The starting design is a 123-residue nanobody for which modelling finds no convincing pose on its target, a HicA family toxin from a type II toxin-antitoxin system of Dyadobacter frigoris. All structures and binding effects here are computed, not measured.

Target: MMIPKNLTGQDLIKRLAQFGYVAVRQNGSHIRIRTNRNGAHSETIPNHKPLREGTVNKILKSIADHLEISKLYLEKLLFNN

Starting nanobody: QVQLVESGGGLVQAGGSLRLSCAASGASFEIIAMTWFRQAPGKEREFVAAVLWSTGTTTYLPSVKGRFTISRDNAKNTVYLQMSSLKPEDTAVYYCGGLLLDLSNGNRIKAYWGQGTQVTVSS

The two are predicted to dock like this:
């Protein structure tokens, strides 16, 4: 399992910044992020910990699809050993 | 246009070492990440190691961790894979992959692949 335990929404957003994602607003416990790299794409990140693994997987699948790489490759880039 | 060119493959005895190189060339790009993959005959392409260009953060396939080291030379747009304690099961074509930002075309991210370099480890 590559996804760190206790991964927070803020931690995930920090890692996604490498792909041009920045927070654009926050509504309570959720943060909206957006990138213009490879076209416009937005996601909503729950800002609580730990993030549920299923939620993280769905977000990463969406981002990987936008970046046109596999979800596994994205995970390798985001989460070091 | 961007090209990735691998070099450094060859035939080596088990327990030996090889150093692979991959240079990215072209105009108007920034490297986001460089990755080594490998593919043995009859097997699917396998991730080996990656380095994030801005931070130098590395990730390894568990079976090569401690034996292989990925590194980069930012000035030369070149990634290296130092392979040590080589085993026959490391025999494969090693491919360089790059995730690059195209600065001339809307900051689009695109994956590029090299042609591969053969590594053969004999017992």
């Amino acid at each position: 399992m590559m996804i760190p335990k206790n991964l927070t929404g803020q931690d995930l957003i920090k890692r996604l910044a490498q792909f041009g994602y920045v927070a654009v607003r926050q509504n309570g416990s959720h943060i909206r992020i957006r990138t213009n790299r490879n076209g416009a794409h937005s996601e909503t990140i729950p800002n609580h910990k730990p993030l549920r693994e299923g939620t993280v997987n769905k977000i990463l699948k969406s981002i990987a699809d936008h970046l046109e790489i596999s979800k596994l490759y994205l995970e390798k880039l985001l989460f070091n050993n | 246009q961007v090209q990735l060119v691998e070099s450094g493959g060859g035939l080596v005895q088990a327990g030996g070492s090889l150093r692979l190189s991959c240079a990215a060339s072209g105009a108007s790009f920034e490297i986001i990440a460089m990755t080594w993959f490998r593919q043995a005959p009859g097997k699917e392409r396998e991730f080996v190691a990656a380095v994030l260009w801005s931070t130098g953060t590395t990730t390894y396939l568990p079976s090569v961790k401690g034996r292989f080291t990925i590194s980069r030379d930012n000035a030369k747009n070149t990634v290296y894979l130092q392979m040590s304690s080589l085993k026959p099961e490391d025999t494969a074509v090693y491919y360089c992959g790059g995730l690059l930002l195209d600065l001339s075309n809307g900051n689009r991210i695109k994956a590029y692949w090299g042609q591969g370099t053969q590594v053969t480890v004999s017992s």

Numbering runs sequentially along each chain. Every replacement is made in the nanobody, on the best design so far, called the template.

## Variant 1: T35→I

T35 lies in CDR1, with no reliable contacts to go on. Does T35→I do anything to binding?

Prediction: Yes, it weakens it. Isoleucine trades a hydroxyl for hydrocarbon, but the pose remains too uncertain to explain the loss.

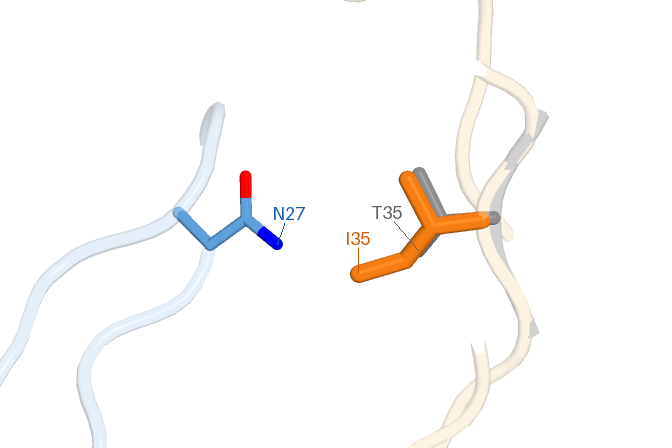
T35→I near target N27, with the old binder laid onto the new pose (old side chain gray, new orange, target residues blue). Dashes in these pictures mark polar contacts in a single prediction; the text counts only contacts that most of the models share.

## Variant 2: L52→N

L52, in CDR2, has no established partner. Does the L52→N variant gain or lose affinity?

Prediction: It loses affinity. No firm pose emerges, though a polar amide may be a poor substitute for a hydrophobic side chain here.

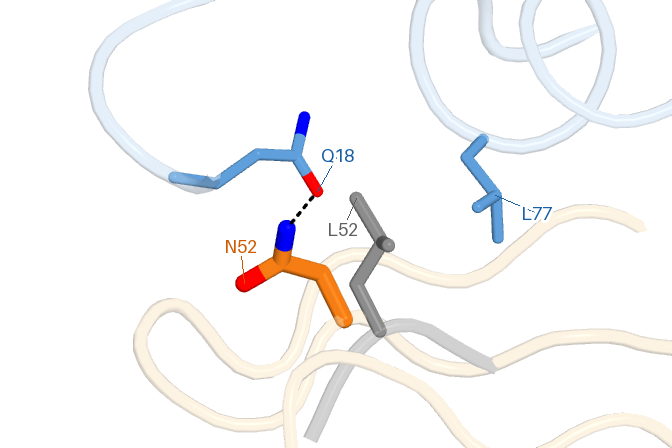
L52→N with target Q18 and L77.

## Variant 3: T58→V

The contacts of T58, in CDR2, are unknown. Imagine the template with only T58→V: how would its affinity compare?

Prediction: It is roughly unchanged. Valine keeps threonine's branched shape, and the placement stays unresolved.

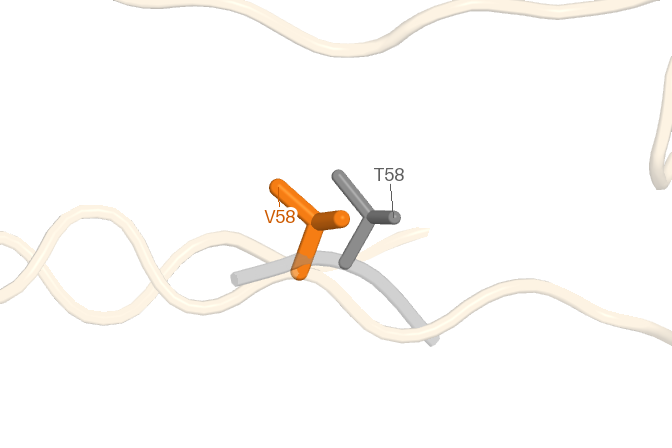
T58→V, with no target residue close enough to draw.

## Variant 4: T35→L

What consequence does T35→L have, at this CDR1 position still without defined contacts?

Prediction: Binding becomes weaker, again without a trustworthy pose. Like isoleucine, leucine adds bulk and removes the hydroxyl, and either change could matter.

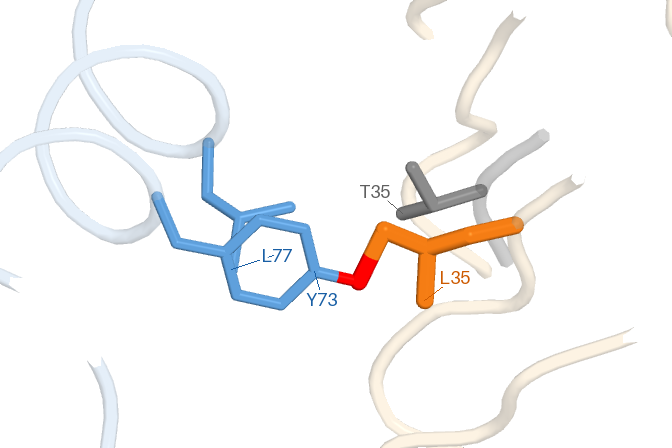
T35→L with target Y73 and L77.

## Variant 5: L99→R

L99, in CDR3, cannot be placed against the target. True or false: L99→R would boost affinity?

Prediction: False; affinity goes down. Charge may be unwelcome here, but there is no dependable structure to confirm it.

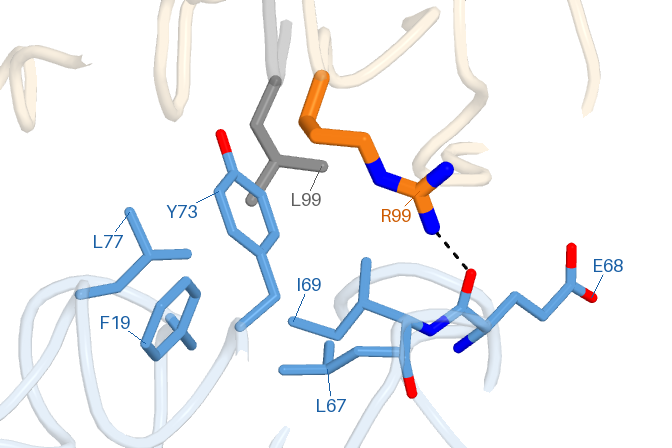
L99→R with target F19, L67, I69 and Y73.

## Variant 6: T57→D

T57, in CDR2, has no known contact either. Does T57→D strengthen the nanobody's hold?

Prediction: Yes, it strengthens binding, and a credible pose appears with D57 against target N80. A short acidic side chain may suit this polar C-terminal tail, although that contact alone hardly explains the whole pose. D57 joins the template.

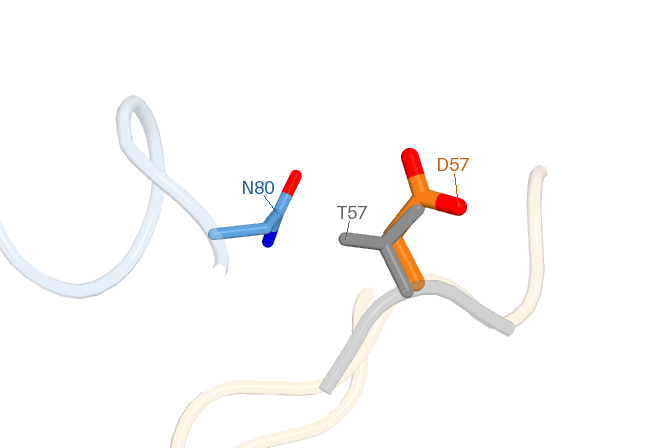
T57→D with target N80.

## Variant 7: I109→L

In CDR3, I109 rests against target R37 and hydrogen-bonds through its backbone to target N38. Does I109→L affect binding?

Prediction: Yes, it weakens it greatly, and the pose becomes unreliable. Leucine is as large and hydrophobic as isoleucine, so precise shape probably matters against this target loop.

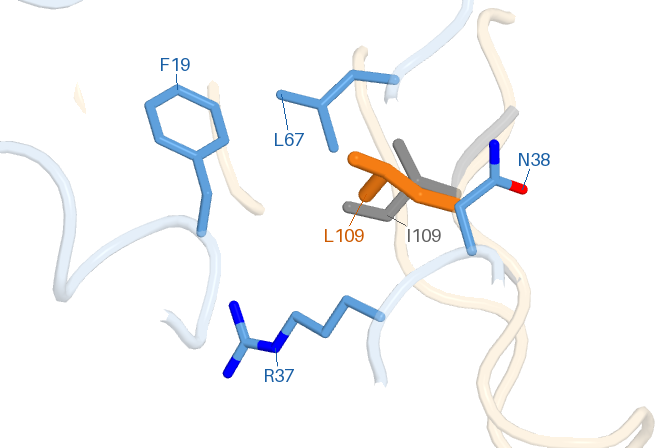
I109→L with target F19, R37, N38 and L67.

## Variant 8: T35→A

In the current template, T35 lies against the target's helical Y73 and hydrogen-bonds to it. Does T35→A gain or lose affinity?

Prediction: It loses a great deal, along with any clear pose. Alanine, like isoleucine and leucine before it, cannot make that side-chain hydrogen bond, a plausible common cause.

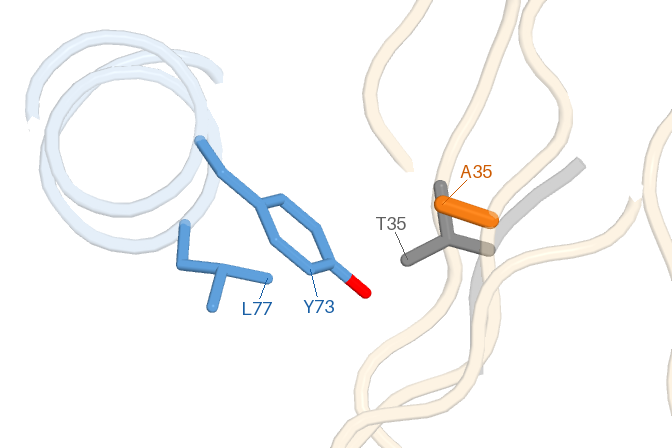
T35→A with target Y73 and L77.

## Variant 9: T59→I and I109→R

T59, in CDR2, touches target K76 and hydrogen-bonds to its backbone, while I109 meets target R37 and N38. With both T59→I and I109→R, how would affinity compare?

Prediction: It is far lower, with no settled pose. Losing the hydroxyl at 59 or bringing positive charge toward target R37 could each hurt; their effects cannot be separated.

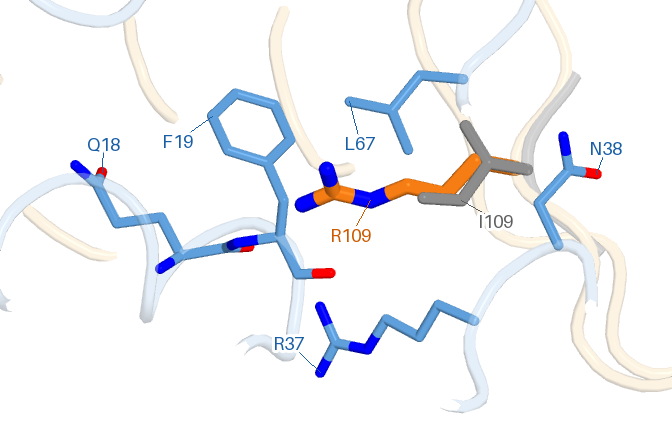
I109→R with target F19, R37 and N38, the variant laid onto the earlier design's pose.

## Variant 10: I109→T

What consequence does I109→T have, where isoleucine sits against the target's R37–N38 loop?

Prediction: Binding becomes much weaker and the placement doubtful. Threonine branches like isoleucine but is smaller and polar. Together with leucine's result, this suggests that both shape and hydrophobic bulk are needed.

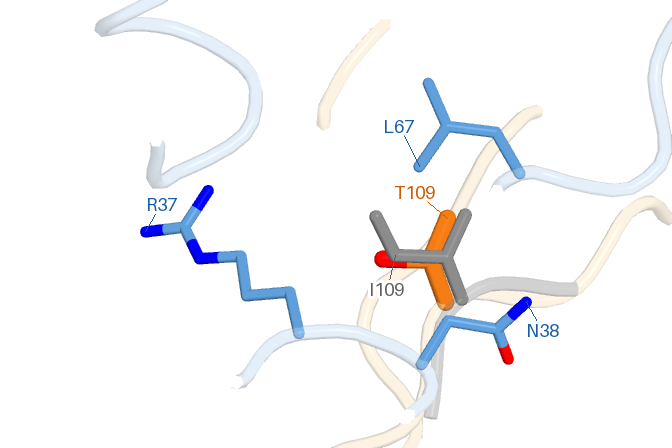
I109→T with target R37, N38 and L67, the variant laid onto the earlier design's pose.

## Variant 11: L52→I

L52 now nestles against target Q18 and L77, both in helices. True or false: L52→I would raise affinity?

Prediction: False; affinity drops, and the pose is no longer dependable. Branching next to the backbone may fit poorly between these residues, even with hydrophobicity preserved.

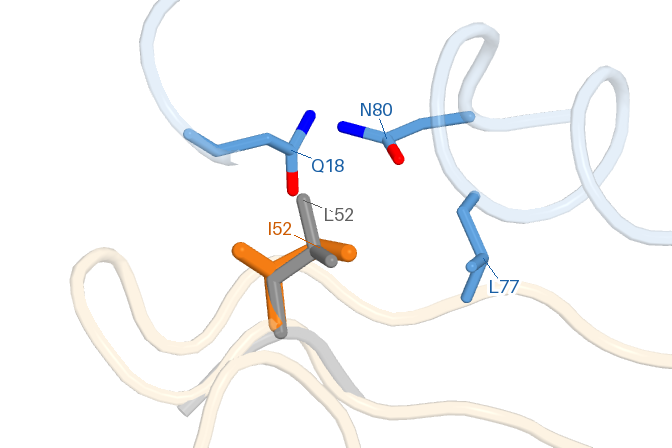
L52→I with target Q18, L77 and N80.

## Variant 12: I32→L

I32, in CDR1, presses against target F19. Does I32→L tighten the nanobody's grip?

Prediction: No, binding gets weaker. L32 only grazes target Q18, F19 and R37, so moving the branch seems to loosen the fit against the aromatic ring.

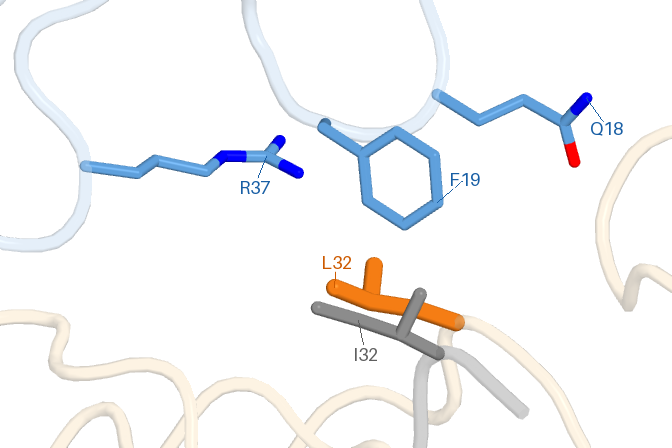
I32→L with target Q18, F19 and R37.

## Variant 13: L52→M

Does L52→M do anything to binding, given leucine's contacts with target Q18 and L77?

Prediction: Yes, it strengthens it. M52 keeps both partners and also reaches target F19. Its flexible, unbranched, nonpolar chain probably fills space that leucine, isoleucine and asparagine cannot. M52 is carried forward.

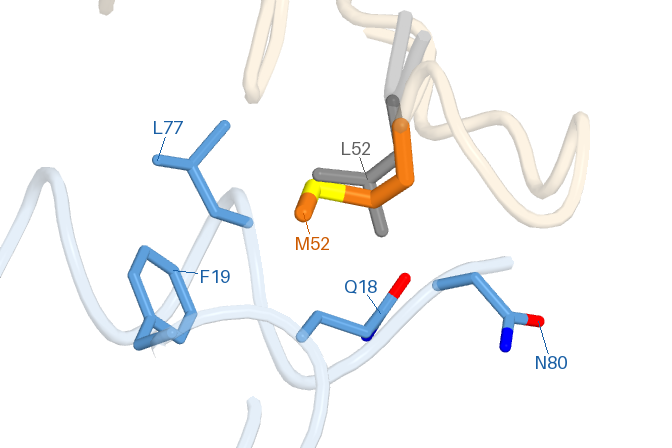
L52→M with target Q18, F19, L77 and N80.

## Variant 14: T59→S

T59 hydrogen-bonds to the backbone of target K76. Does the T59→S variant gain or lose affinity?

Prediction: Neither; affinity is about the same. Serine preserves the bond, suggesting that the methyl group adds little. The template keeps T59.

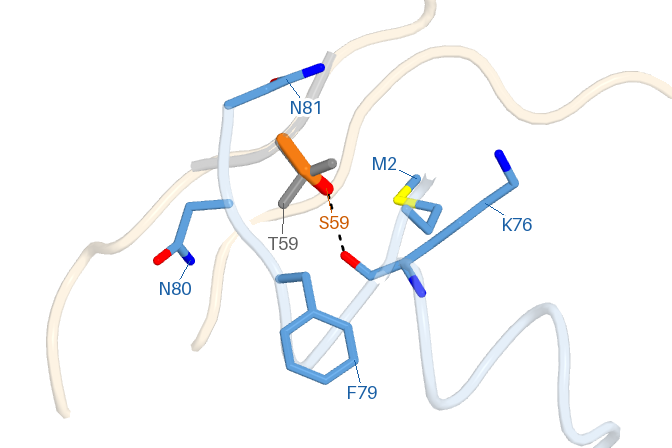
T59→S with target K76, F79, N80 and N81.

## Variant 15: T35→S and I109→Y

T35 hydrogen-bonds to target Y73, and I109 contacts target R37 and N38. Imagine T35→S together with I109→Y: how would affinity compare?

Prediction: It is far lower, and no convincing pose remains. Serine keeps a hydroxyl but offers less packing, while tyrosine may crowd the target loop. Neither can be singled out.

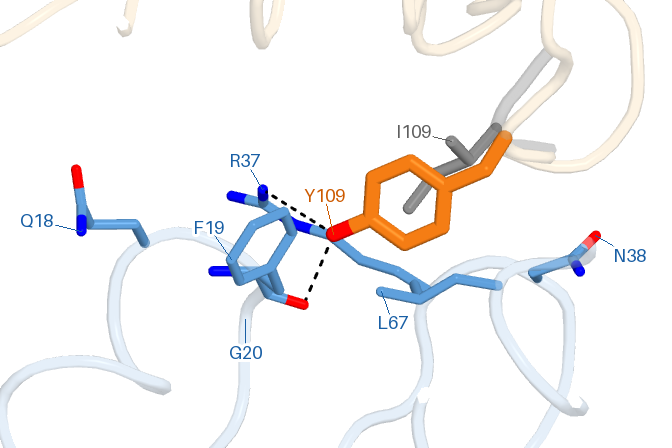
I109→Y with target F19, R37, N38 and L67.

## Variant 16: L100→F

L100, in CDR3, makes no consistent contact with the target. What consequence does L100→F have?

Prediction: Binding becomes stronger. F100 has no lasting target partner either, so contacts do not explain the gain; the ring might help shape CDR3. F100 enters the template.

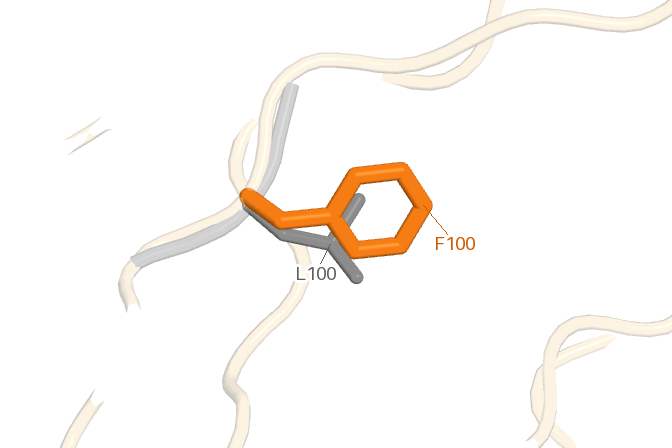
L100→F, with no target residue close enough to draw.

## Variant 17: S54→A and N107→L

S54, in CDR2, just brushes target Q18, and N107, in CDR3, shares a backbone-to-backbone hydrogen bond with target N38. True or false: S54→A with N107→L would boost affinity?

Prediction: True, affinity goes up. A54 has no regular target contact and L107 retains the backbone bond. Both reduce polarity, but no new contact explains the gain, and neither can take sole credit. Both are kept.

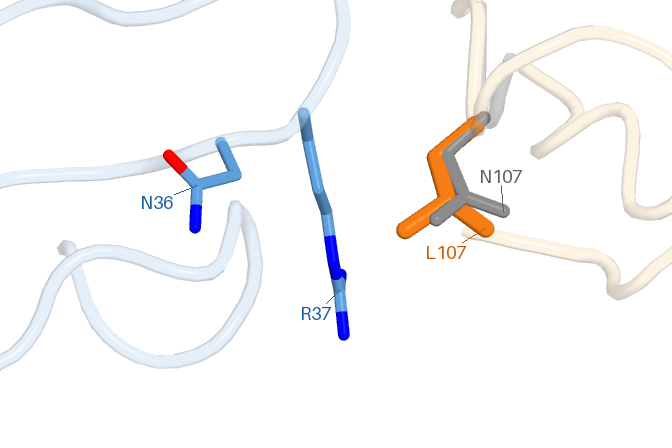
N107→L with target N36 and R37.

## Variant 18: D57→R

D57 sits against target N80. Does D57→R strengthen the nanobody's hold?

Prediction: No, binding gets much weaker. R57 comes close to target R15, and nanobody T58 and K65 lose their hydrogen bonds with target N81, K65 its packing too. Repulsion between the arginines probably disturbs the grip on the tail, consistent with aspartate's earlier benefit.

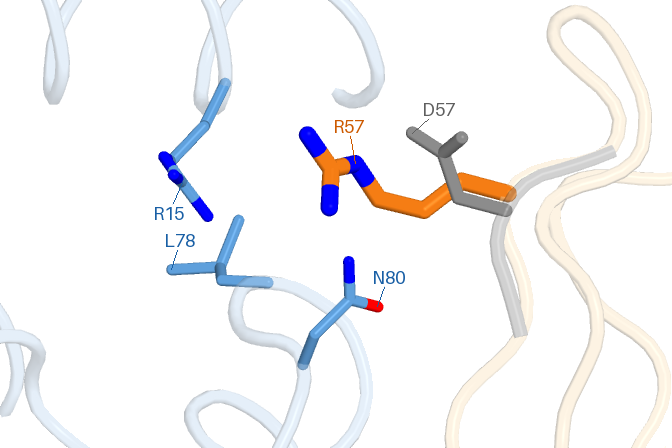
D57→R with target R15, L78 and N80.

## What the predictions favor

The best design carries L52→M, S54→A, T57→D, L100→F and N107→L. It has a confidently modelled interface and is predicted to bind far better than the start.

Final nanobody: QVQLVESGGGLVQAGGSLRLSCAASGASFEIIAMTWFRQAPGKEREFVAAVMWATGDTTYLPSVKGRFTISRDNAKNTVYLQMSSLKPEDTAVYYCGGLFLDLSNGLRIKAYWGQGTQVTVSS

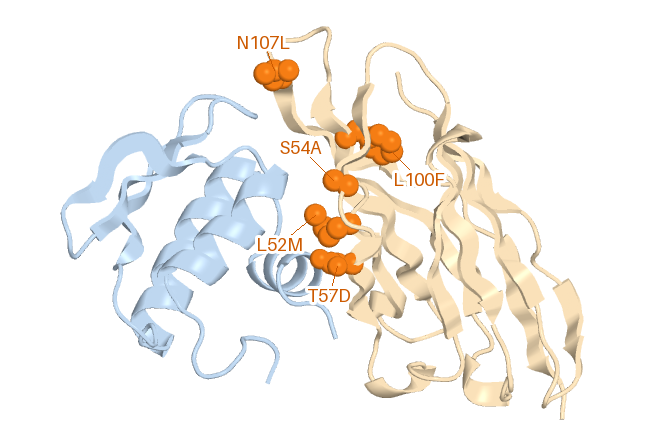
The final complex, target pale blue and binder pale orange, with side chains that differ from the start as orange spheres.

Against the target's helices, the predictions favor closely fitted hydrophobic side chains: nanobody I32 on target F19, and flexible M52 across Q18, F19 and L77. Nanobody A33 also meets target L77, L99 meets I69 and Y73, and framework F37 and F47 meet Y73 and K76, respectively. Small hydroxyl-bearing residues supply hydrogen bonds: T35 to target Y73, T55 to Q18, and threonine or serine at 59 to the K76 backbone.

At the target's R37–N38 loop, they favor isoleucine at 109, accompanied by L101 and the backbone bond from position 107. At the tail, they favor acidic D57 beside target N80, with nanobody T58, Y60 and K65 holding N81. F100 and the A54/L107 pair are also preferred, for reasons the contacts leave open.

The changes predicted to be worth avoiding are arginine at 57 or 99, loss of the hydroxyl at 35, asparagine at 52, and threonine at 109. Even exchanging leucine and isoleucine is disfavored at 32, 52 and 109, where this target appears to need the right shape as well as hydrophobicity.